Mutating a nanobody against a bacterial cysteine methyltransferase

The target was a cysteine methyltransferase from Bacteria candidate phyla: MKDALARPIVLDLVGQIPKGKVSTYLEVAQAAGAHPRQVGRILHTNTNPERYPCHRVVHADGRTAAGYVFGGPGKQQARLKAEGVTFLGEKVKLRQYLFCFPLEKVKR

The starting nanobody, numbered sequentially like the target, was: QVQLQESGGGLVQAGGSLRLSCTASGRTSSIQIMGWFRQAPGKEREFVATVILSSGVTDYADSVKGRFTISRDNAKNTVYLQMNSLKPEDTAVYYCAATADGGDYHLDEYDYWGQGTQVTVSS

A model of the two together, with the target as the first chain:
């Protein structure tokens, strides 16, 4: 899937992640029918963090993203903590905070 | 805890084809994503191709789209890179890479790396 086709799908999915929850690059990619590398590229170009809260997307092990576009992993951690997400060391406890996307019909 | 072994490199004339293989061993059930990177002499390592093992979804560098195909055989813990229409600029050491946790791939290194296999494309 080309990045231009994936972009609106990925951003819409990220917009669904509620305050106080997280998803991962792999989870967003699978829900979008995209690759995690594509998700990373798309989120790195995000210009609307209020509508598309990319700070809520972390690594599959719960680490914050080195490439978080709005100030790096420390800023991402601070934003998640402000939303009530707790960390064990540098990692989000994914079992407690992971948001599952609802099953959708096959995308067109 | 995961070991990656590449094979299939060699010398080929421009326009030719090669197929690289990478077999994972050890704690392979935790690997979610495998791929290929390459490094030419005097250049930085660059991304080539990657695949999600569970779904088969792929991504490619623009420089190889339409010429290279990554595929997987999960029963053998193996990924392949079919390289067609090879050019002298494809000359590099090709590294297999894998990640156990599915992290941020545009800025992170993969967790596990092979030792590399040389591909040389003569004009």
């Amino acid at each position: 899937m080309k990045d231009a086709l994936a972009r609106p799908i990925v951003l819409d999915l990220v917009g669904q992640i509620p305050k106080g929850k997280v998803s991962t690059y792999l989870e967003v990619a699978q829900a979008a029918g995209a690759h995690p590398r594509q998700v990373g590229r798309i989120l790195h170009t995000n210009t609307n963090p209020e509508r598309y809260p990319c700070h809520r997307v972390v690594h599959a092990d719960g680490r914050t993203a080195a490439g978080y576009v709005f100030g790096g992993p420390g800023k991402q951690q601070a934003r998640l903590k402000a939303e009530g997400v707790t960390f064990l060391g540098e990692k989000v406890k994914l079992r407690q905070y992971l948001f599952c996307f609802p099953l959708e019909k096959v995308k067109r | 805890q995961v070991q990656l072994q590449e094979s299939g490199g060699g010398l080929v004339q421009a326009g030719g084809s090669l197929r690289l293989s990478c077999t994972a061993s050890g704690r392979t059930s935790s690997i979610q994503i495998m791929g290929w990177f390459r490094q030419a002499p005097g250049k930085e390592r660059e991304f080539v191709a990657t695949v999600i093992l569970s779904s088969g979804v792929t991504d490619y560098a623009d420089s190889v789209k339409g010429r290279f195909t990554i595929s997987r055989d999960n029963a053998k813990n193996t990924v392949y890179l079919q390289m067609n229409s090879l050019k002298p600029e494809d000359t590099a050491v090709y590294y297999c890479a894998a990640t156990a946790d599915g992290g941020d791939y545009h800025l992170d290194e993969y967790d596990y790396w092979g030792q590399g296999t040389q591909v040389t494309v003569s004009s």

All structures and binding outcomes here were computed, and none rests on a measurement.

1. The first candidate, p.Asp59Arg in CDR2, was predicted to destabilize the complex severely relative to the starting design, our initial template. Asp59 had rested against target His35 and formed salt bridges with target Arg37 and Arg41. Arginine put a positive charge beside those positive side chains, so repulsion was a likely reason that no reliable binding mode emerged.

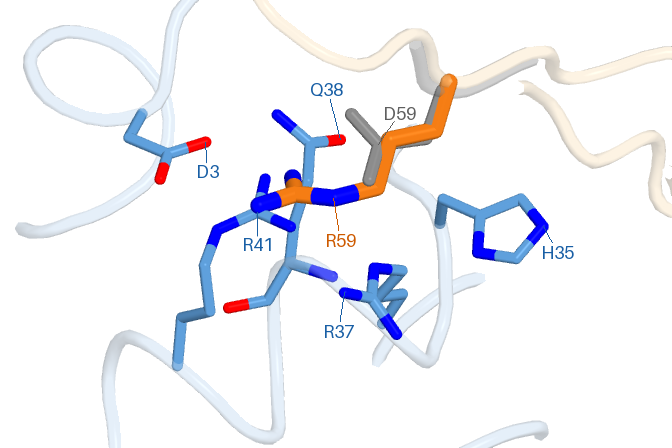
The p.Asp59Arg variant is overlaid on the template's pose near target His35, Arg37 and Arg41, with the old side chain gray, the new one orange and target residues blue. Only one of the repeated predictions is pictured each time, with dashes for its possible hydrogen bonds; a bond that most other predictions lack is treated as absent in the text.

2. In CDR3, p.Asp101Leu was disfavored by the calculation. Asp101 had lain against target Ala60, which might seem a natural partner for leucine. Yet the candidate could not be placed with confidence, suggesting that this site needed something other than a hydrophobic contact.

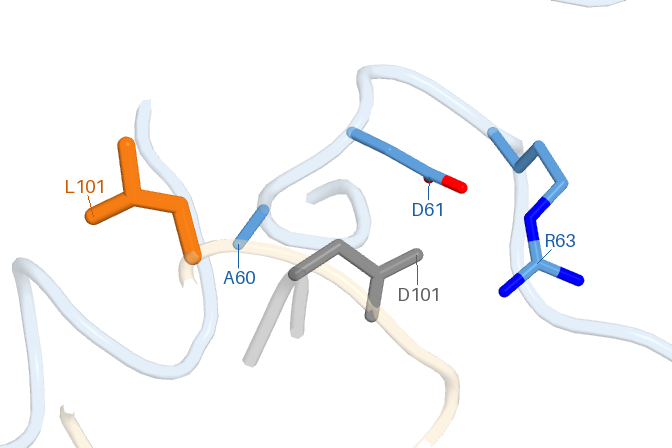
The p.Asp101Leu mutation is shown with target Ala60, Asp61 and Arg63.

3. At the same position, p.Asp101Met was computed to be strongly unfavorable. Methionine offered a longer, more flexible nonpolar chain toward target Ala60, but its contacts remained uncertain. Like leucine, it may have lacked the short polar group this loop needed.

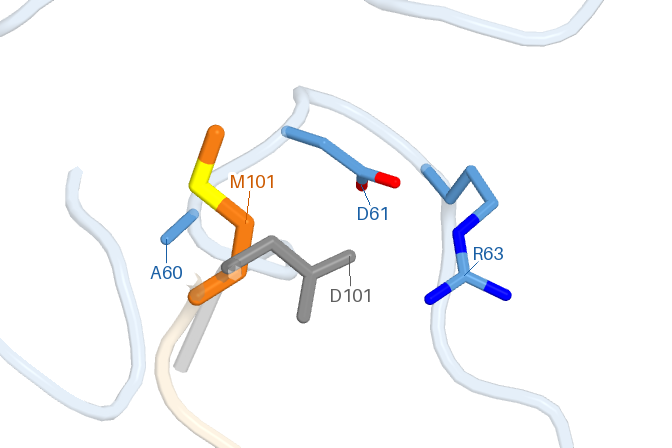
The p.Asp101Met mutation is shown with target Ala60, Asp61 and Arg63.

4. The calculation heavily disfavored p.Ile52Arg in CDR2. Ile52 had nestled against the rings of target His35 and Pro36, and with arginine the binding geometry was unresolved. A long, charged chain probably suited that surface poorly. The starting design remained the template.

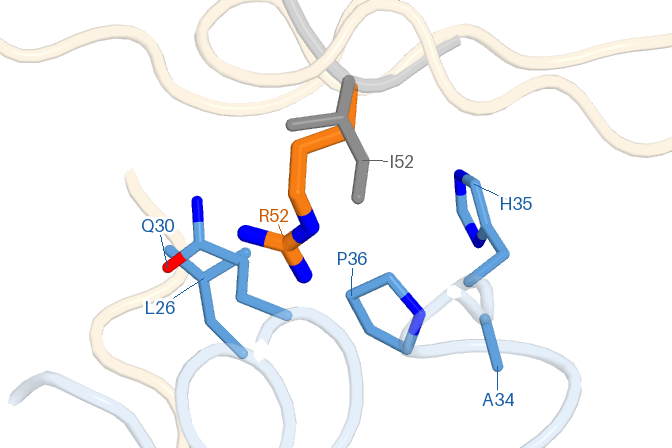
The p.Ile52Arg variant is overlaid on the template's pose beside target Ala34, His35 and Pro36.

5. Together, p.Ser54Tyr in CDR2 and p.Tyr105Trp in CDR3 were predicted to stabilize the complex. Tyr54, like the serine before it, only grazed target Gln30. Tyr105 had merely brushed target Arg37, whereas Trp105 lay along a target helix, against Arg37, Gly40, Arg41 and His44. It hydrogen-bonded to the backbone of Gly40, and its own backbone bonded to Arg37. Binder Asp108 also gained a salt bridge with Arg37.

A broad indole ring can suit the flat space over a helical glycine, but neither mutation was tried alone, so the credit could not be assigned. Both entered the template.

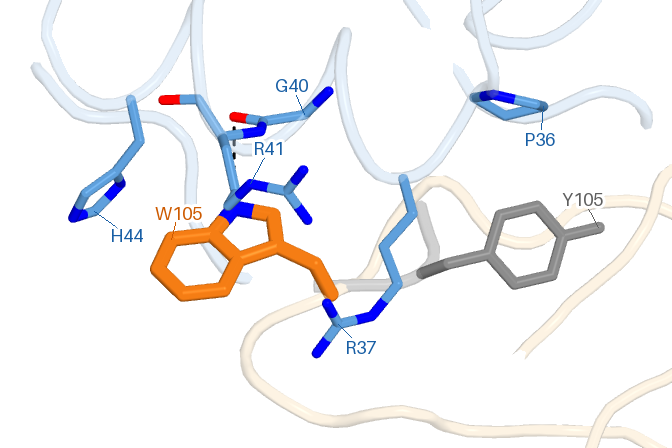
The p.Tyr105Trp mutation is shown with target Arg37, Gly40, Arg41 and His44.

6. Next, p.Gly102Asn in CDR3 was computed to be highly unfavorable. Gly102 had made only glancing contact with target Pro36 and Arg37. Adding a neutral amide left the nanobody without a dependable placement, and the earlier contacts did not explain why.

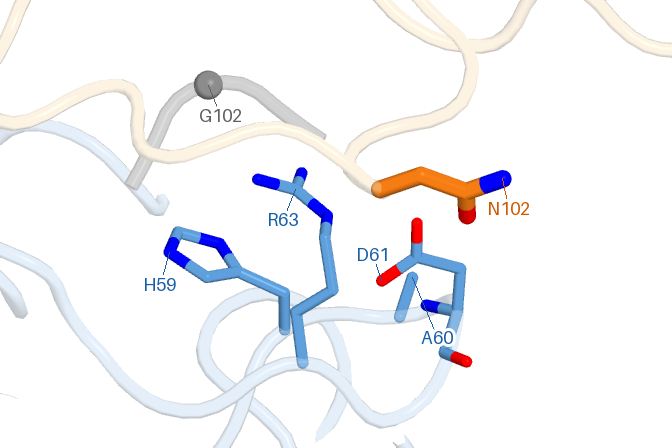
The p.Gly102Asn variant is overlaid on the template's pose near target His59, Ala60, Asp61 and Arg63.

7. In CDR1, p.Gln32Ile was predicted to destabilize the complex greatly. Gln32 had leaned on target Leu26, seemingly a good neighbor for isoleucine, but the new arrangement was uncertain. Branching close to the backbone may have disturbed the loop, although the contacts could not establish that.

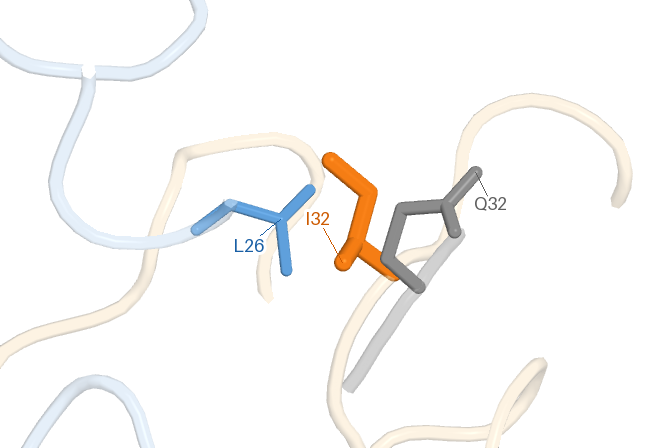
The p.Gln32Ile mutation is shown with target Leu26.

8. The CDR3 mutation p.Asp104Glu was strongly disfavored by the calculation. Asp104 had sat against target His59 and hydrogen-bonded to it. Glutamate kept the charge and added just one methylene, yet yielded no trustworthy model of the complex. The interaction probably depended on the reach of the carboxylate.

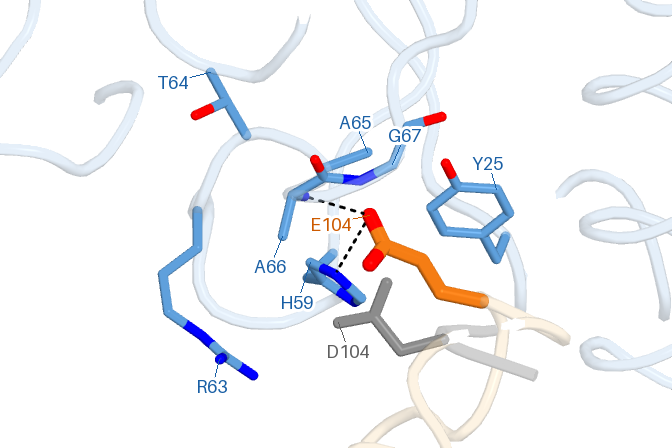
The p.Asp104Glu mutation is shown with target Tyr25, His59 and Arg63.

9. Further along CDR3, p.Leu107Gln was computed to be very unfavorable. Leu107 had only skimmed target Ala66, and the glutamine candidate's position was poorly defined. So light a contact hardly explained the loss; perhaps a nonpolar side chain here helped organize the loop itself.

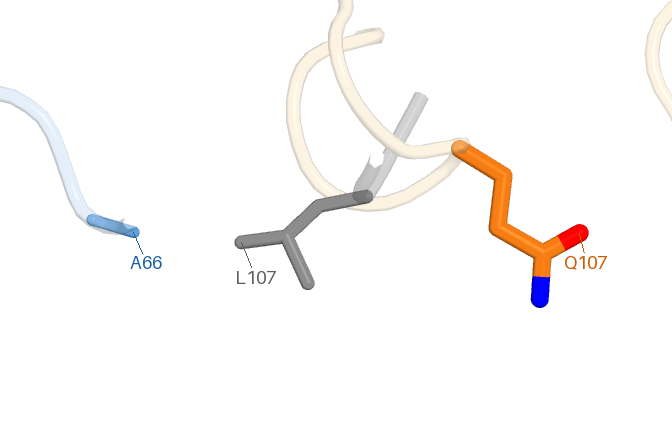
The p.Leu107Gln variant is overlaid on the template's pose beside target Ala66.

10. The calculation favored p.Gly102Asp. Where glycine had scarcely reached target Pro36 and Arg37, Asp102 fitted against target Tyr25, Leu26, Pro36 and His59, hydrogen-bonding to His59. Binder Asp101 gave up its own hydrogen bond to His59 and gained one to the backbone of target Asp61, despite approaching that residue's like charge. Binder His106 met target Ala66, while the Gln32 contact with target Leu26 and the Thr50 hydrogen bond to target His35 were lost.

Since the similarly sized asparagine had fared so poorly, the carboxylate probably mattered more than filling space. This candidate became the template.

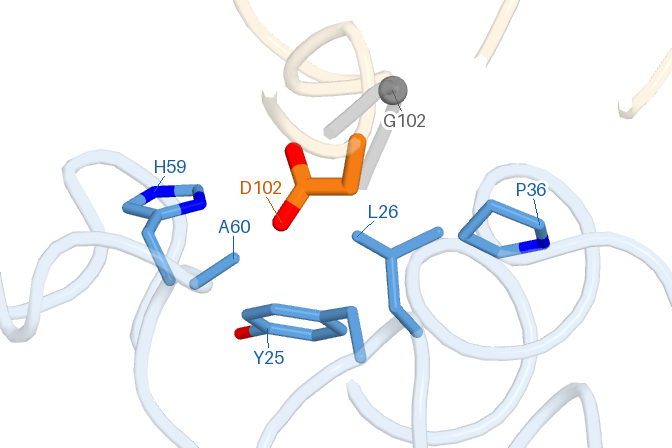
The p.Gly102Asp mutation is shown with target Tyr25, Leu26, Pro36 and His59.

11. Back in CDR2, p.Asp59Gly was predicted to destabilize the complex sharply. It removed the side chain that had touched target His35 and paired with Arg37 and Arg41, and no convincing binding mode remained. Glycine brought no repelling charge, so losing the salt bridges, perhaps along with added backbone flexibility, appeared costly in itself.

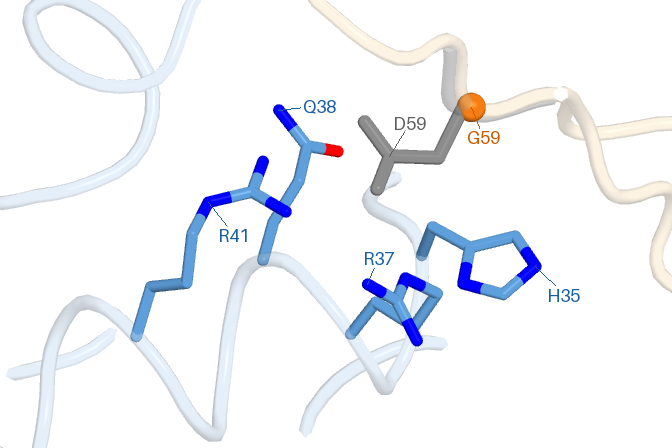
The p.Asp59Gly variant is overlaid on the template's pose near target His35, Arg37 and Arg41.

12. The candidate carrying p.Ile52Lys was heavily disfavored by the calculation. Isoleucine's fit against target His35 and Pro36 gave way to an uncertain arrangement. Lysine echoed arginine, strengthening the inference that this patch, close to the target's own arginines, did not welcome a long cation.

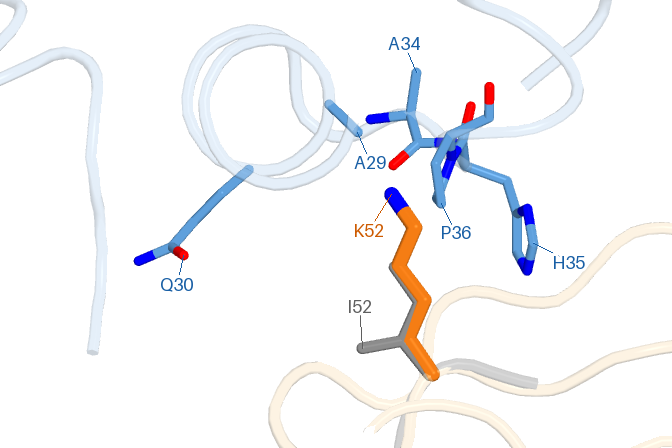
The p.Ile52Lys variant is overlaid on the template's pose beside target Ala34, His35 and Pro36.

13. In CDR1, p.Ile33Val was computed to be markedly unfavorable. Ile33 had rested on target Pro36, and the valine candidate could not be positioned reliably. Valine is only one carbon smaller, but that carbon may have been needed to reach the proline ring.

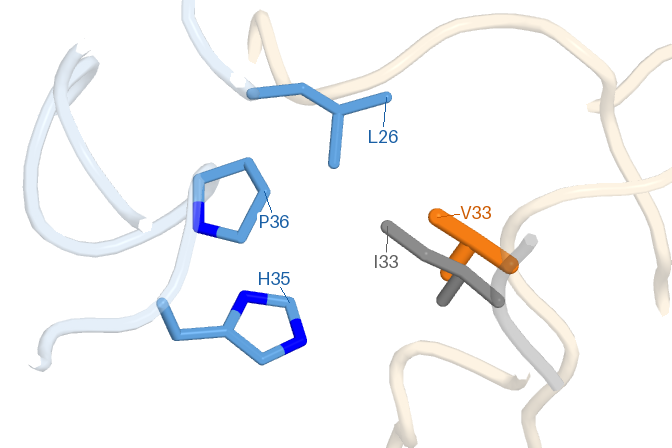
The p.Ile33Val mutation is shown with target Leu26, His35 and Pro36.

14. A large destabilization was predicted for p.Asp101Glu. In this template, Asp101 lay against target Ala60 and hydrogen-bonded to the backbone of Ala60 and Asp61. With glutamate, the binding geometry became doubtful. Taken with leucine and methionine, this suggested that both the polarity and the short length of aspartate mattered.

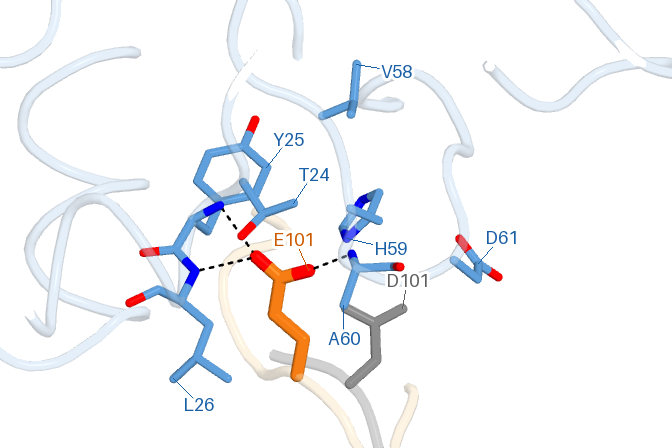
The p.Asp101Glu mutation is shown with target His59, Ala60 and Asp61.

15. The CDR2 mutation p.Ile52Leu was computed to be favorable. Isoleucine had touched target His35 and Pro36; leucine kept only Pro36, while binder Ile33 picked up contact with His35. Unlike arginine and lysine, leucine preserved the nonpolar character, and its different branching may have let the neighboring side chains settle better. It was carried into the template.

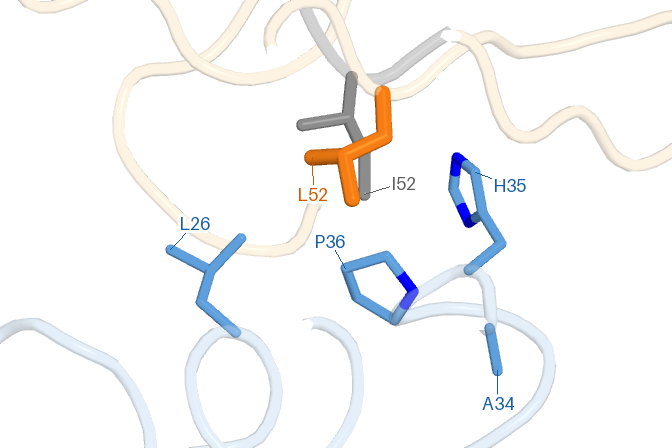
The p.Ile52Leu mutation is shown with target Leu26, His35 and Pro36.

16. The calculation strongly disfavored p.Asp59Tyr. Asp59 had lain against target His35 and Arg37, with salt bridges to Arg37 and Arg41. An aromatic ring can stack on arginine, but no credible placement resulted here. Arginine, glycine and tyrosine had all removed the negative charge, the simplest explanation for their shared outcome.

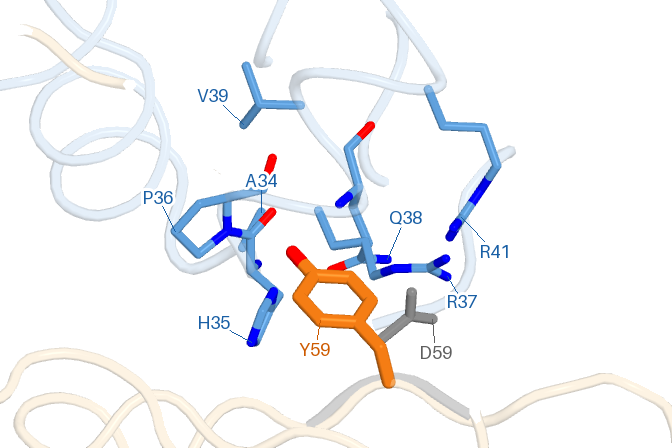
The p.Asp59Tyr variant is overlaid on the template's pose near target His35, Arg37 and Arg41.

17. In CDR3, p.Leu107Met was computed to be essentially neutral. Methionine touched target Ala66, as leucine did in this template, while binder Tyr54 lost its contact with target Gln30. Set beside glutamine, this suggested that nonpolar character mattered more than exact shape. The template kept leucine.

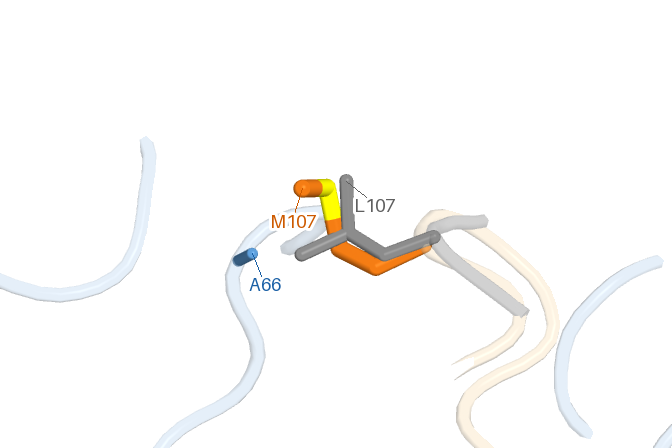
The p.Leu107Met mutation is shown with target Ala66.

The best design overall was candidate 15, which carried p.Ile52Leu, p.Ser54Tyr, p.Gly102Asp and p.Tyr105Trp. It was strongly favored over the start by the calculation, although its modelled interface was only moderately certain.

Its sequence was: QVQLQESGGGLVQAGGSLRLSCTASGRTSSIQIMGWFRQAPGKEREFVATVLLYSGVTDYADSVKGRFTISRDNAKNTVYLQMNSLKPEDTAVYYCAATADDGDWHLDEYDYWGQGTQVTVSS

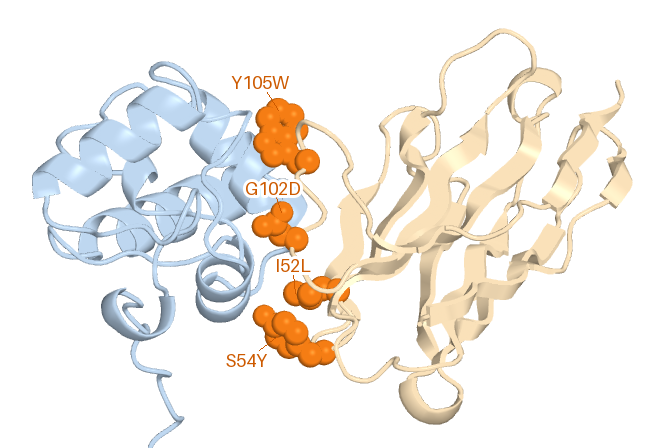
The whole final complex is shown with the target pale blue, the binder pale orange and the side chains that differ from the start as orange spheres.

What, then, did this target want from a binder? The predictions favored acidic partners for its arginines: binder Asp59 for Arg37 and Arg41, with Asp108 pairing with Arg37 and Glu109 with Arg63, though those last two binder positions were never varied. Along the target's His59 to Asp61 loop, they favored short, hydrogen-bonding aspartates at binder positions 101, 102 and 104.

Around target His35 and Pro36, the preference was for nonpolar side chains of the right shape, namely binder Ile33 and Leu52. Binder Trp105 covered the target helix from Arg37 to His44, and was favored in combination with Tyr54. Near target Ala66, either leucine or methionine served at binder position 107.

The predictions argued against removing the acid at binder position 59, placing a cation at 52, shortening Ile33, putting isoleucine at 32 or a nonpolar chain at 101, and using an amide at 102 or 107. Even exchanging aspartate for glutamate at 101 or 104 was strongly disfavored, so the length of a side chain appeared to matter as well as its charge.